Designing a minibinder against ADP-L-glycero-D-manno-heptose-6-epimerase

The binder covers a stretch of ADP-L-glycero-D-manno-heptose-6-epimerase where an exposed strand runs between helices. Hydrophobic and aromatic side chains line much of this surface, with aspartates near both ends of the strand and basic residues on the helices.

The target sequence is: MKCLVTGGAGFIGSHIIRHLLECGYETICFDNFDPTYDINTKKGNISPFLENNNFELIEGDVRDRELLKKAITDIDYIFDEAAVV

The starting binder, 94 residues long, is: QTAKEKRRERQKKHPKEVEKKIDNMVNKKGGNLTVYIPPVPESEKESSKLIVRKILAKTLMDVGGMSEEEVDKLSDEEIIKKINEAGEAYLANQ

Modelled complex:
């Protein structure tokens, strides 16, 4: 099972990722780490996952259509938390 | 045969649905959680919904402070709504 979480370094997204990883699912965090948000908080949210072999980080913006299209290839579930402000 | 091969085959069979989801994600305004399950065989639809519900319920218990019993009474749509409300409350208090 492979899942994508956009905005995965955020408050809601990081909780979703934790539960997906606890189920043993391959999980991609897709997050742009926009500097207008607290980057240290985002890094802290995902730091527990960095040593998990099922976890993958893609740093990217959901407005990047080609990157997003590549990221959703071979995905079973998409949890779309990210938003364009 | 493999989970990866099954996912690829589903995406190839439904290219319009994949492109529509990408369009929605690219143009999404506001921080509302949405969940997309690519097309699955009829025999897998209910199990896919239960897996997604399990993840959403656990998430709401954490971010919303609700008990499992309270969450079990909610519809999937209500769970998502309450997750979004918890996210908004978190941001308002930053």
């Amino acid at each position: 099972m492979k899942c994508l979480v956009t905005g995965g370094a955020g408050f809601i997204g990081s909780h979703i990722i934790r539960h997906l990883l606890e189920c043993g699912y391959e999980t991609i965090c897709f997050d742009n780490f926009d500097p207008t948000y607290d980057i240290n908080t985002k890094k802290g949210n995902i730091s527990p996952f960095l040593e998990n072999n099922n976890f993958e980080l893609i740093e990217g913006d959901v407005r990047d259509r080609e990157l997003l299209k590549k990221a959703i290839t071979d995905i079973d579930y998409i949890f779309d938390e990210a938003a364009v402000v | 045969q493999t989970a990866k091969e099954k996912r690829r085959e589903r995406q190839k069979k439904h290219p319009k649905e994949v492109e529509k989801k990408i369009d929605n994600m690219v143009n999404k305004k506001g921080g509302n959680l949405t969940v997309y399950i690519p097309p699955v065989p009829e025999s897998e639809k209910e199990s896919s919904k239960l897996i997604v519900r399990k993840i959403l319920a656990k998430t709401l218990m954490d971010v919303g402070g609700m008990s499992e019993e309270e969450v079990d009474k909610l519809s999937d749509e209500e769970i998502i709504k309450k997750i979004n409300e918890a996210g908004e409350a978190y941001l308002a208090n930053q």

All structures and outcomes here are computed, not measured, with each effect drawn from a comparison of predicted interfaces. Every round makes replacements in the binder and is judged against the reference, the best design so far.

Binder T34 hydrogen-bonds backbone to backbone with target D80, and binder K58 lies against target H19, bonding to it through the backbone. What do T34N and K58L do? Predicted affinity stays about level, and the starting design remains the reference. Both new residues keep the old contacts, probably because backbone bonds do not need a particular side chain.

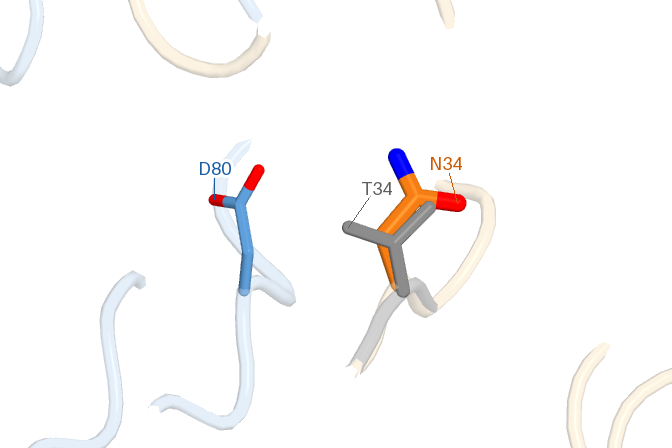
T34N beside target D80, with the old side chain in gray, the new one in orange and target residues in blue. These views use one predicted model apiece and draw its polar contacts as dashes; the text counts only contacts that most of the models share.

Binder K4 rests on target D74, while G87 only grazes the target's F11 and I12. How does the design fare with K4E and G87F? The pair is predicted to be harmless, but is not kept. F87 packs against F11 and I12, while E4 puts a negative charge near D74. A gain and a penalty may cancel, or neither may matter much.

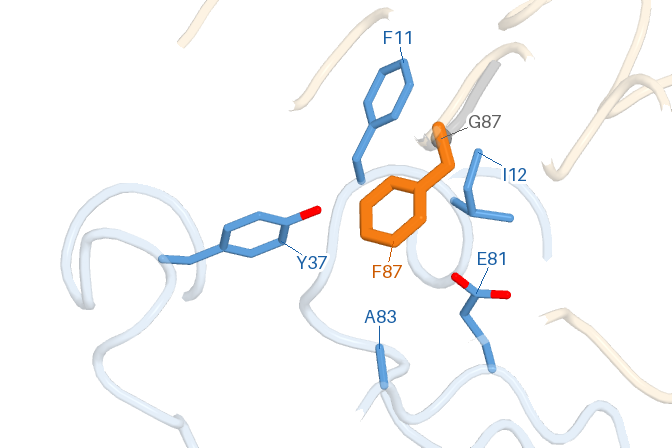
G87F with target F11, I12, Y37, E81 and A83.

What about G30S, T34N and I83L, where the binder's G30 skims target A83 and V84, T34 pairs with D80, and I83 packs on I12? No real change in affinity is expected, so the reference stands. S30 stays peripheral and N34 keeps the backbone bond. L83 draws away from I12, a loss that small contacts gained elsewhere may offset.

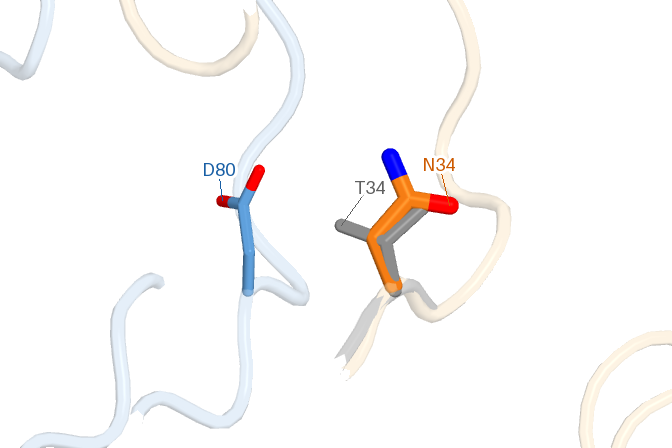
T34N next to target D80.

Binder D62 forms a salt bridge with target R18, hydrogen-bonds to H19 and touches H15. Binder A86 brushes target F11, and Y90 packs against it. What follows from D62N, A86K and Y90K? Predicted affinity decreases, and the replacements are dropped. N62 retains only the bond to H19, and both lysines sit near F11. The lost salt bridge or the exchange of a ring for charge beside a hydrophobic residue could be responsible.

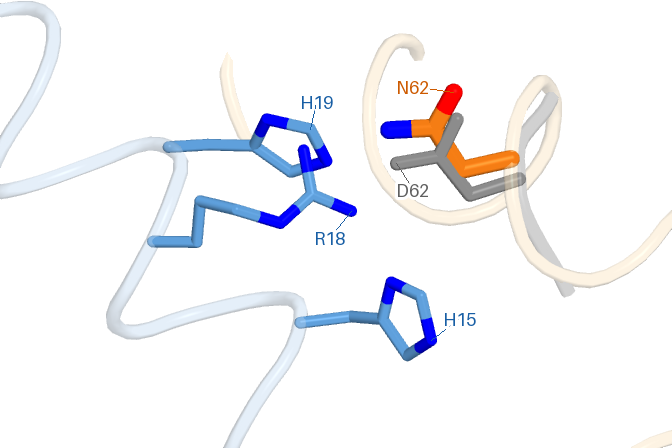
D62N with target H15, R18 and H19.

How do K58L, N84Y and Y90L compare, given that binder K58 meets target H19, N84 has no lasting contact, and Y90 meets target F11? This design is predicted to bind more weakly and is set aside. L58 keeps its contacts, Y84 finds none, and L90 still reaches F11. Since K58L was tolerated earlier and Y90 has now been replaced in both weaker designs, suspicion falls on the missing ring, though Y84 is not cleared.

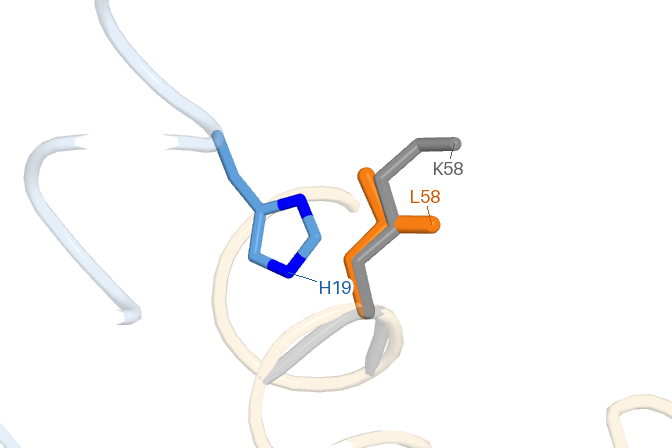
K58L against target H19.

Binder V26 leans on target R65, G30 skims A83 and V84, and L33 nestles among the target's I16, F79 and E81. Where do V26D, G30S and L33I lead? Predicted affinity hardly moves, and none is kept. D26 gains a salt bridge to R65 and touches R63, S30 remains marginal, and I33 holds only F79. The charge pair may make up for the thinner packing.

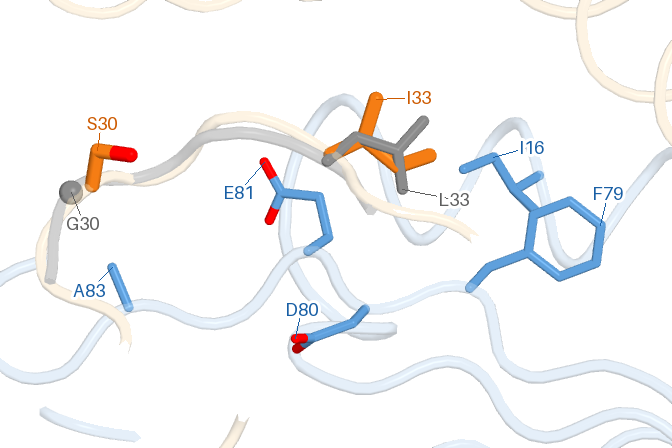
L33I and G30S with target I16, F79, D80, E81 and A83.

Binder R8 has a salt bridge to target D74, and L33 again starts against the target's I16, F79 and E81. What is the effect of R8Q and L33M? They are predicted to be harmless, leaving the reference in place. Q8 loses regular contact and M33 retains only E81, suggesting that neither the salt bridge nor leucine's exact fit is essential.

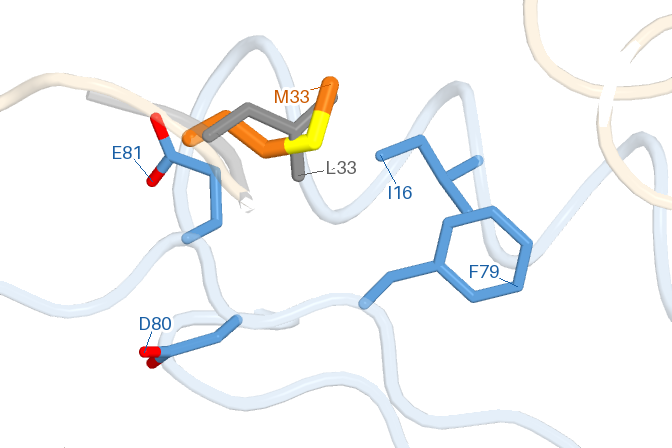
L33M with target I16, F79, D80 and E81.

Binder K4 touches target D74, and K29 grazes A83 and V84. Binder R7 lies along target D74 to D76, with a hydrogen bond to the D74 backbone and a salt bridge to D76. What comes of K4T, R7M and K29I? Affinity is expected to be much the same, and the reference holds. T4 and I29 sit as their predecessors did. M7 loses the polar bonds but covers the same residues, so a long neutral chain seems adequate.

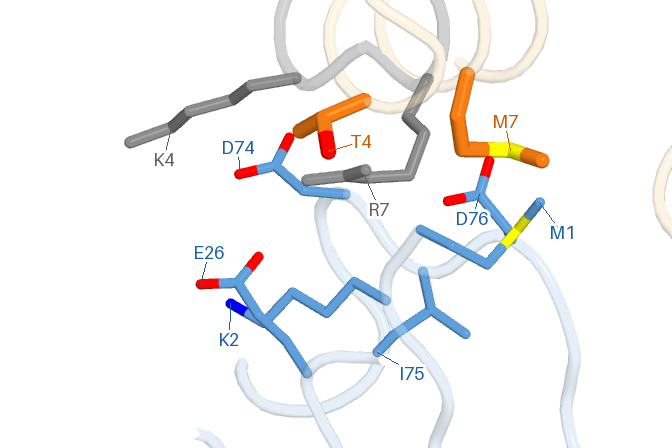
R7M and K4T near target K2, D74, I75 and D76.

What happens with I55L and D62S, when binder I55 packs on the target's H19, L20 and F79, and D62 engages H15, R18 and H19? The prediction is essentially unchanged, so neither is adopted. L55 fills the same site, and S62 hydrogen-bonds to both histidines. The R18 salt bridge appears dispensable here, which points further toward the lysines in the earlier D62N round.

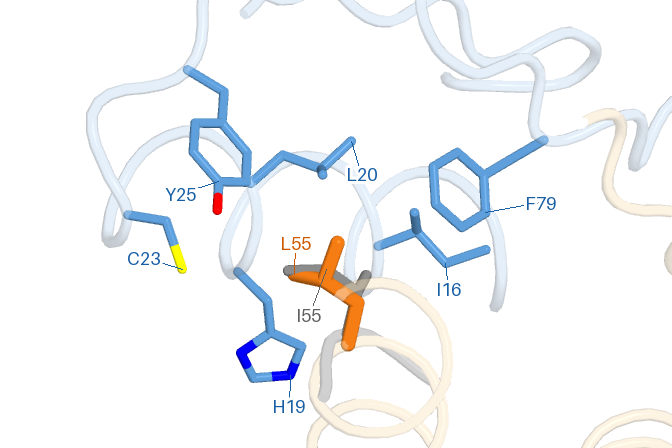
I55L with target I16, H19, L20 and F79.

Binder R8 pairs with target D74, while K28 hydrogen-bonds to the backbone at target D80, A82 and V84. How do R8Y and K28R perform? Predicted affinity is about equal to that of the reference, which stays. Y8 makes no lasting contact. R28 preserves the hydrogen bonds and adds a salt bridge to D80, so either long basic residue seems to suit this spot.

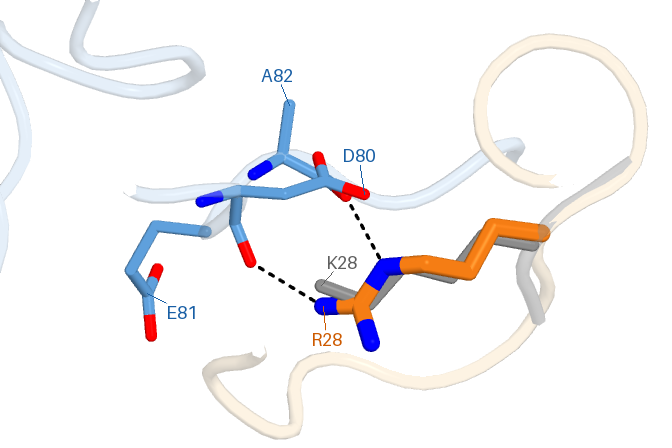
K28R with target D80, E81 and A82.

The binder's S48 touches target Y77, I51 packs on Y25 and Y77, and K58 meets H19. What do S48D, I51L and K58P bring? The set is expected to reduce affinity and is discarded. D48 adds hydrogen bonds to Y77 and L51 also reaches target M1, but P58 loses the backbone bond to H19. Proline disrupts helices, making it a plausible cause, though it is not tested alone.

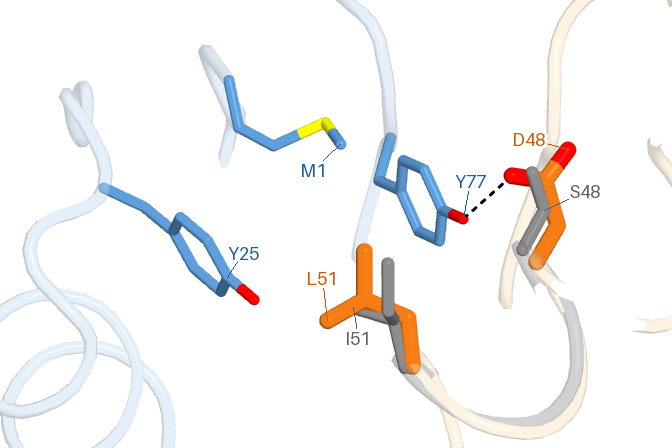
I51L and S48D with target M1, Y25 and Y77.

Binder P38 rests on target D76, V40 has no regular partner, and K58 lies against target H19. What is the result of P38L, V40K and K58L? The design is predicted to bind more tightly and becomes the reference. L38 packs on target I75 and I78 and bonds backbone to backbone with D76. Unlike proline, leucine has an amide hydrogen to offer, and it appears to extend the strand pairing. K40 forms a salt bridge with D76, while binder R8 and R10 lose their salt bridges. L58 keeps the old contacts and brought no gain before, so positions 38 and 40 are the likelier contributors.

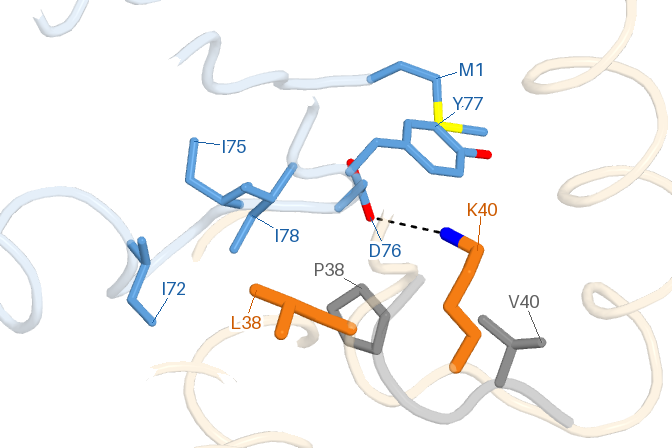
P38L and V40K with target I75, D76, Y77 and I78.

Binder K21 makes no consistent contact, and T34 still pairs with target D80. What do K21I and T34N do in this setting? Predicted affinity increases, and both are carried into a new reference. I21 just brushes target I78, and N34 keeps the same backbone bond. Elsewhere, binder L38 and L56 settle against target D76 and F79, while K28 loses its bond to V84. Earlier designs with T34N showed no gain, which hints at K21I, but the contacts offer no clear explanation.

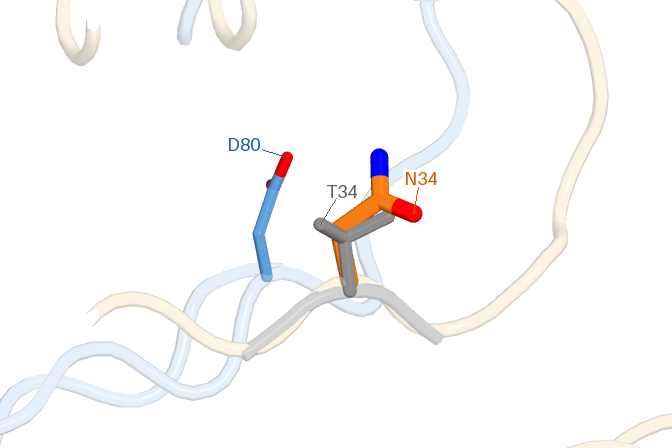
T34N alongside target D80.

Binder M25 packs on the target's L68, I78 and D80, D62 binds R18 and H19, and G87 skims F11 and I12. How does the design respond to M25F, D62S and G87L? Together they are predicted to be harmful and are not kept. F25 additionally reaches target T6 and V62, S62 bonds to H15 and H19, and L87 packs on I12. Binder K28 and Y36 each lose an interaction with D80. Because D62S and a bulky residue at 87 were tolerated before, the rigid ring at 25 may be crowding its neighbors.

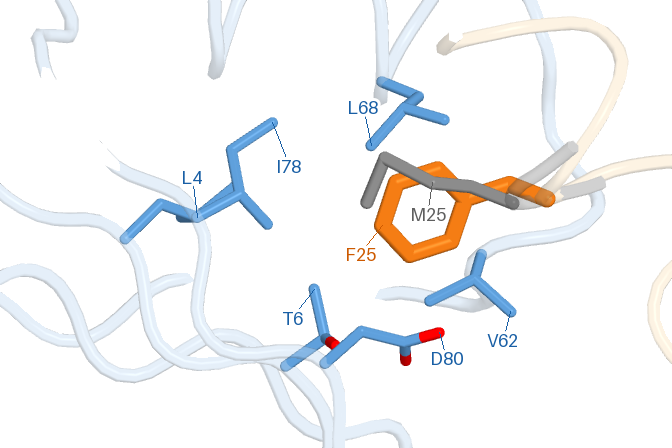
M25F with target L4, T6, V62, L68, I78 and D80.

What of K28Y, T59Y and A86L, where binder K28 holds target D80 and A82, T59 sits on I16, and A86 grazes F11? Predicted affinity decreases, so the reference is retained. Y28 gives up the hydrogen bonds and salt bridge, and L86 remains marginal. Y59 spreads over target I12, H15 and I16, while binder I55, L58 and V63 lose contacts. Both the lost charge and a ring wedged between helices are plausible causes.

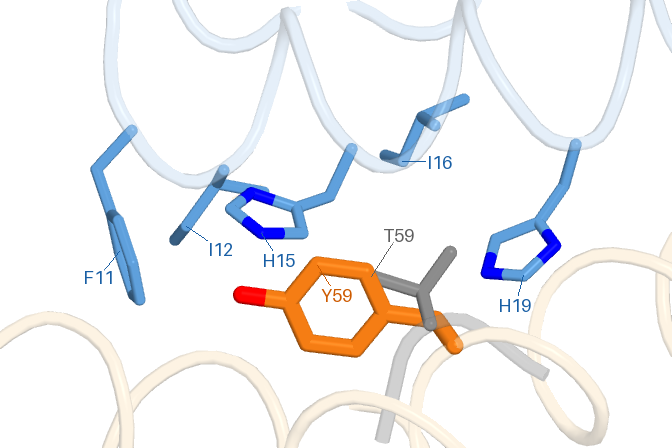
T59Y with target F11, I12, H15, I16 and H19.

Binder G30 skirts target A82 to V84, and Y90 packs on target F11. What do G30L and Y90L yield? The pair is expected to reduce affinity and is left behind. L30 scarcely meets A83, and L90 still touches F11. Leucine may strain the loop at 30, but the recurrence of Y90L in a weaker design suggests that touching F11 is not enough without a ring.

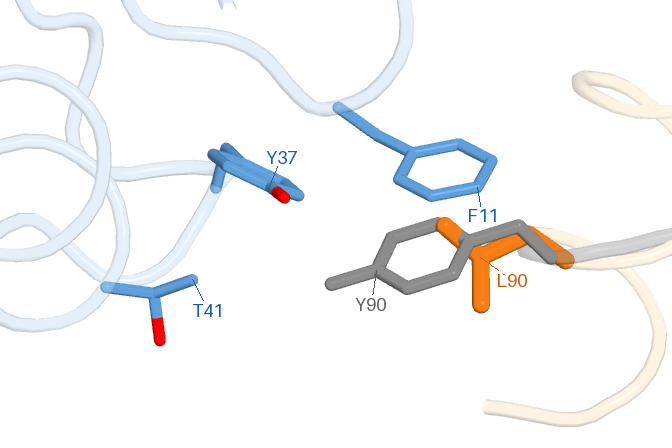
Y90L with target F11, Y37 and T41.

Binder R8 now lies on target T73 and D74, with Y90 still against F11. How do R8T and Y90F fare? They are predicted to be harmless, and the reference is unchanged. T8 nearly leaves the surface, while F90 keeps the packing on F11. Set beside the lysine and leucine variants, this suggests that the aromatic ring matters and the hydroxyl is optional.

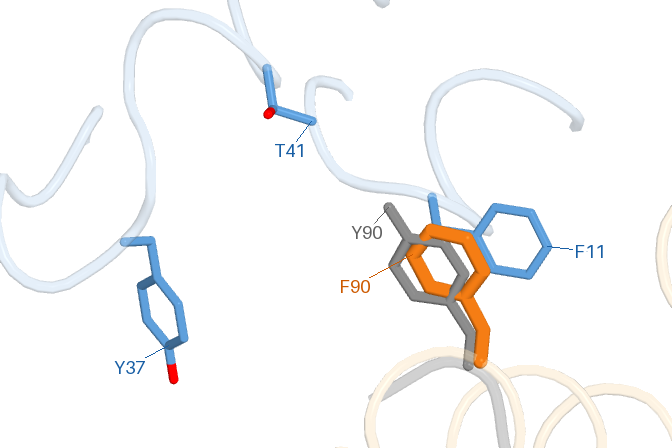
Y90F with target F11, Y37 and T41.

Binder R7 bonds to target D74 and D76, M25 packs on L68, I78 and D80, and V26 hovers near R65. What happens with R7E, M25R and V26I? This design is predicted to bind more weakly and is not adopted. E7 loses its contacts and brings negative charge close to D76. R25 gains a salt bridge with D80 and a bond to the A82 backbone but leaves I78, while I26 packs on R65. Since neutral methionine was tolerated at 7, repulsion is a likely cost, as is placing a charge in the partly hydrophobic site at 25.

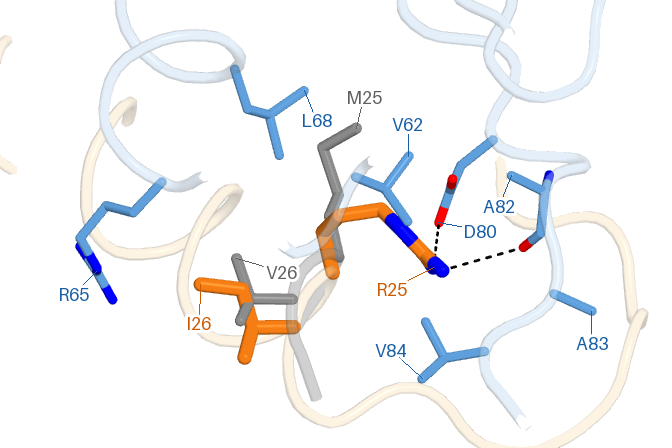
M25R and V26I with target V62, R65, L68, D80 and A82.

The best design overall carries K21I, T34N, P38L, V40K and K58L. It is predicted to bind far more tightly than the start, and its interface is modelled with confidence.

Its sequence is: QTAKEKRRERQKKHPKEVEKIIDNMVNKKGGNLNVYILPKPESEKESSKLIVRKILALTLMDVGGMSEEEVDKLSDEEIIKKINEAGEAYLANQ

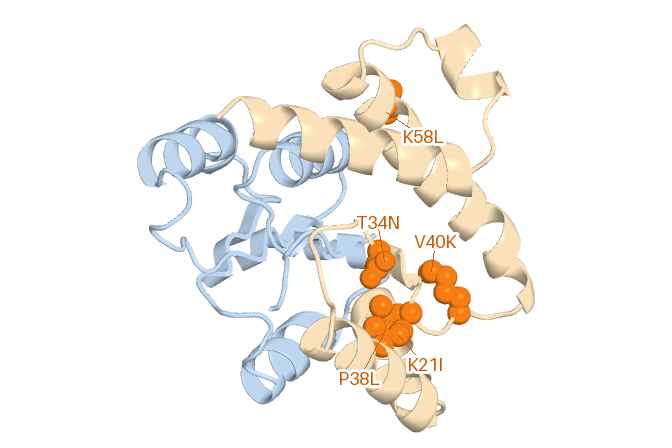
The final complex, with the target in pale blue, the binder in pale orange and the side chains that differ from the start as orange spheres.

The predictions favor a binder that pairs its backbone with target D76, I78 and D80 through positions 34 to 38. Leucine at 38, covering target I75 and I78, and lysine at 40, facing D76, arrive together in an improved design. Isoleucine at 21 with asparagine at 34 is also favored, for less evident reasons.

Around that strand, the modelled interface rests on hydrophobic binder residues: V35, I37, I51, V52, I55 and L56 over the target's Y77 and F79, V63 on F11, I12 and H15, and M25 on L68 and I78. The predictions also favor an aromatic ring at binder position 90 against target F11, and lysine or arginine at 28 beside D80. Binder E19 and D23 complement the target's R65 and K69, though they are never varied. Binder positions 4, 8 and 33 appear forgiving.

The features to avoid, each seen only alongside other replacements in designs predicted to be weaker, are a nonaromatic residue at 90, an acid at 7 near target D76, proline in the helix at 58, phenylalanine or arginine at 25, and tyrosine at 28 or 59. Extra side-chain contacts alone do not reliably raise predicted affinity on this surface.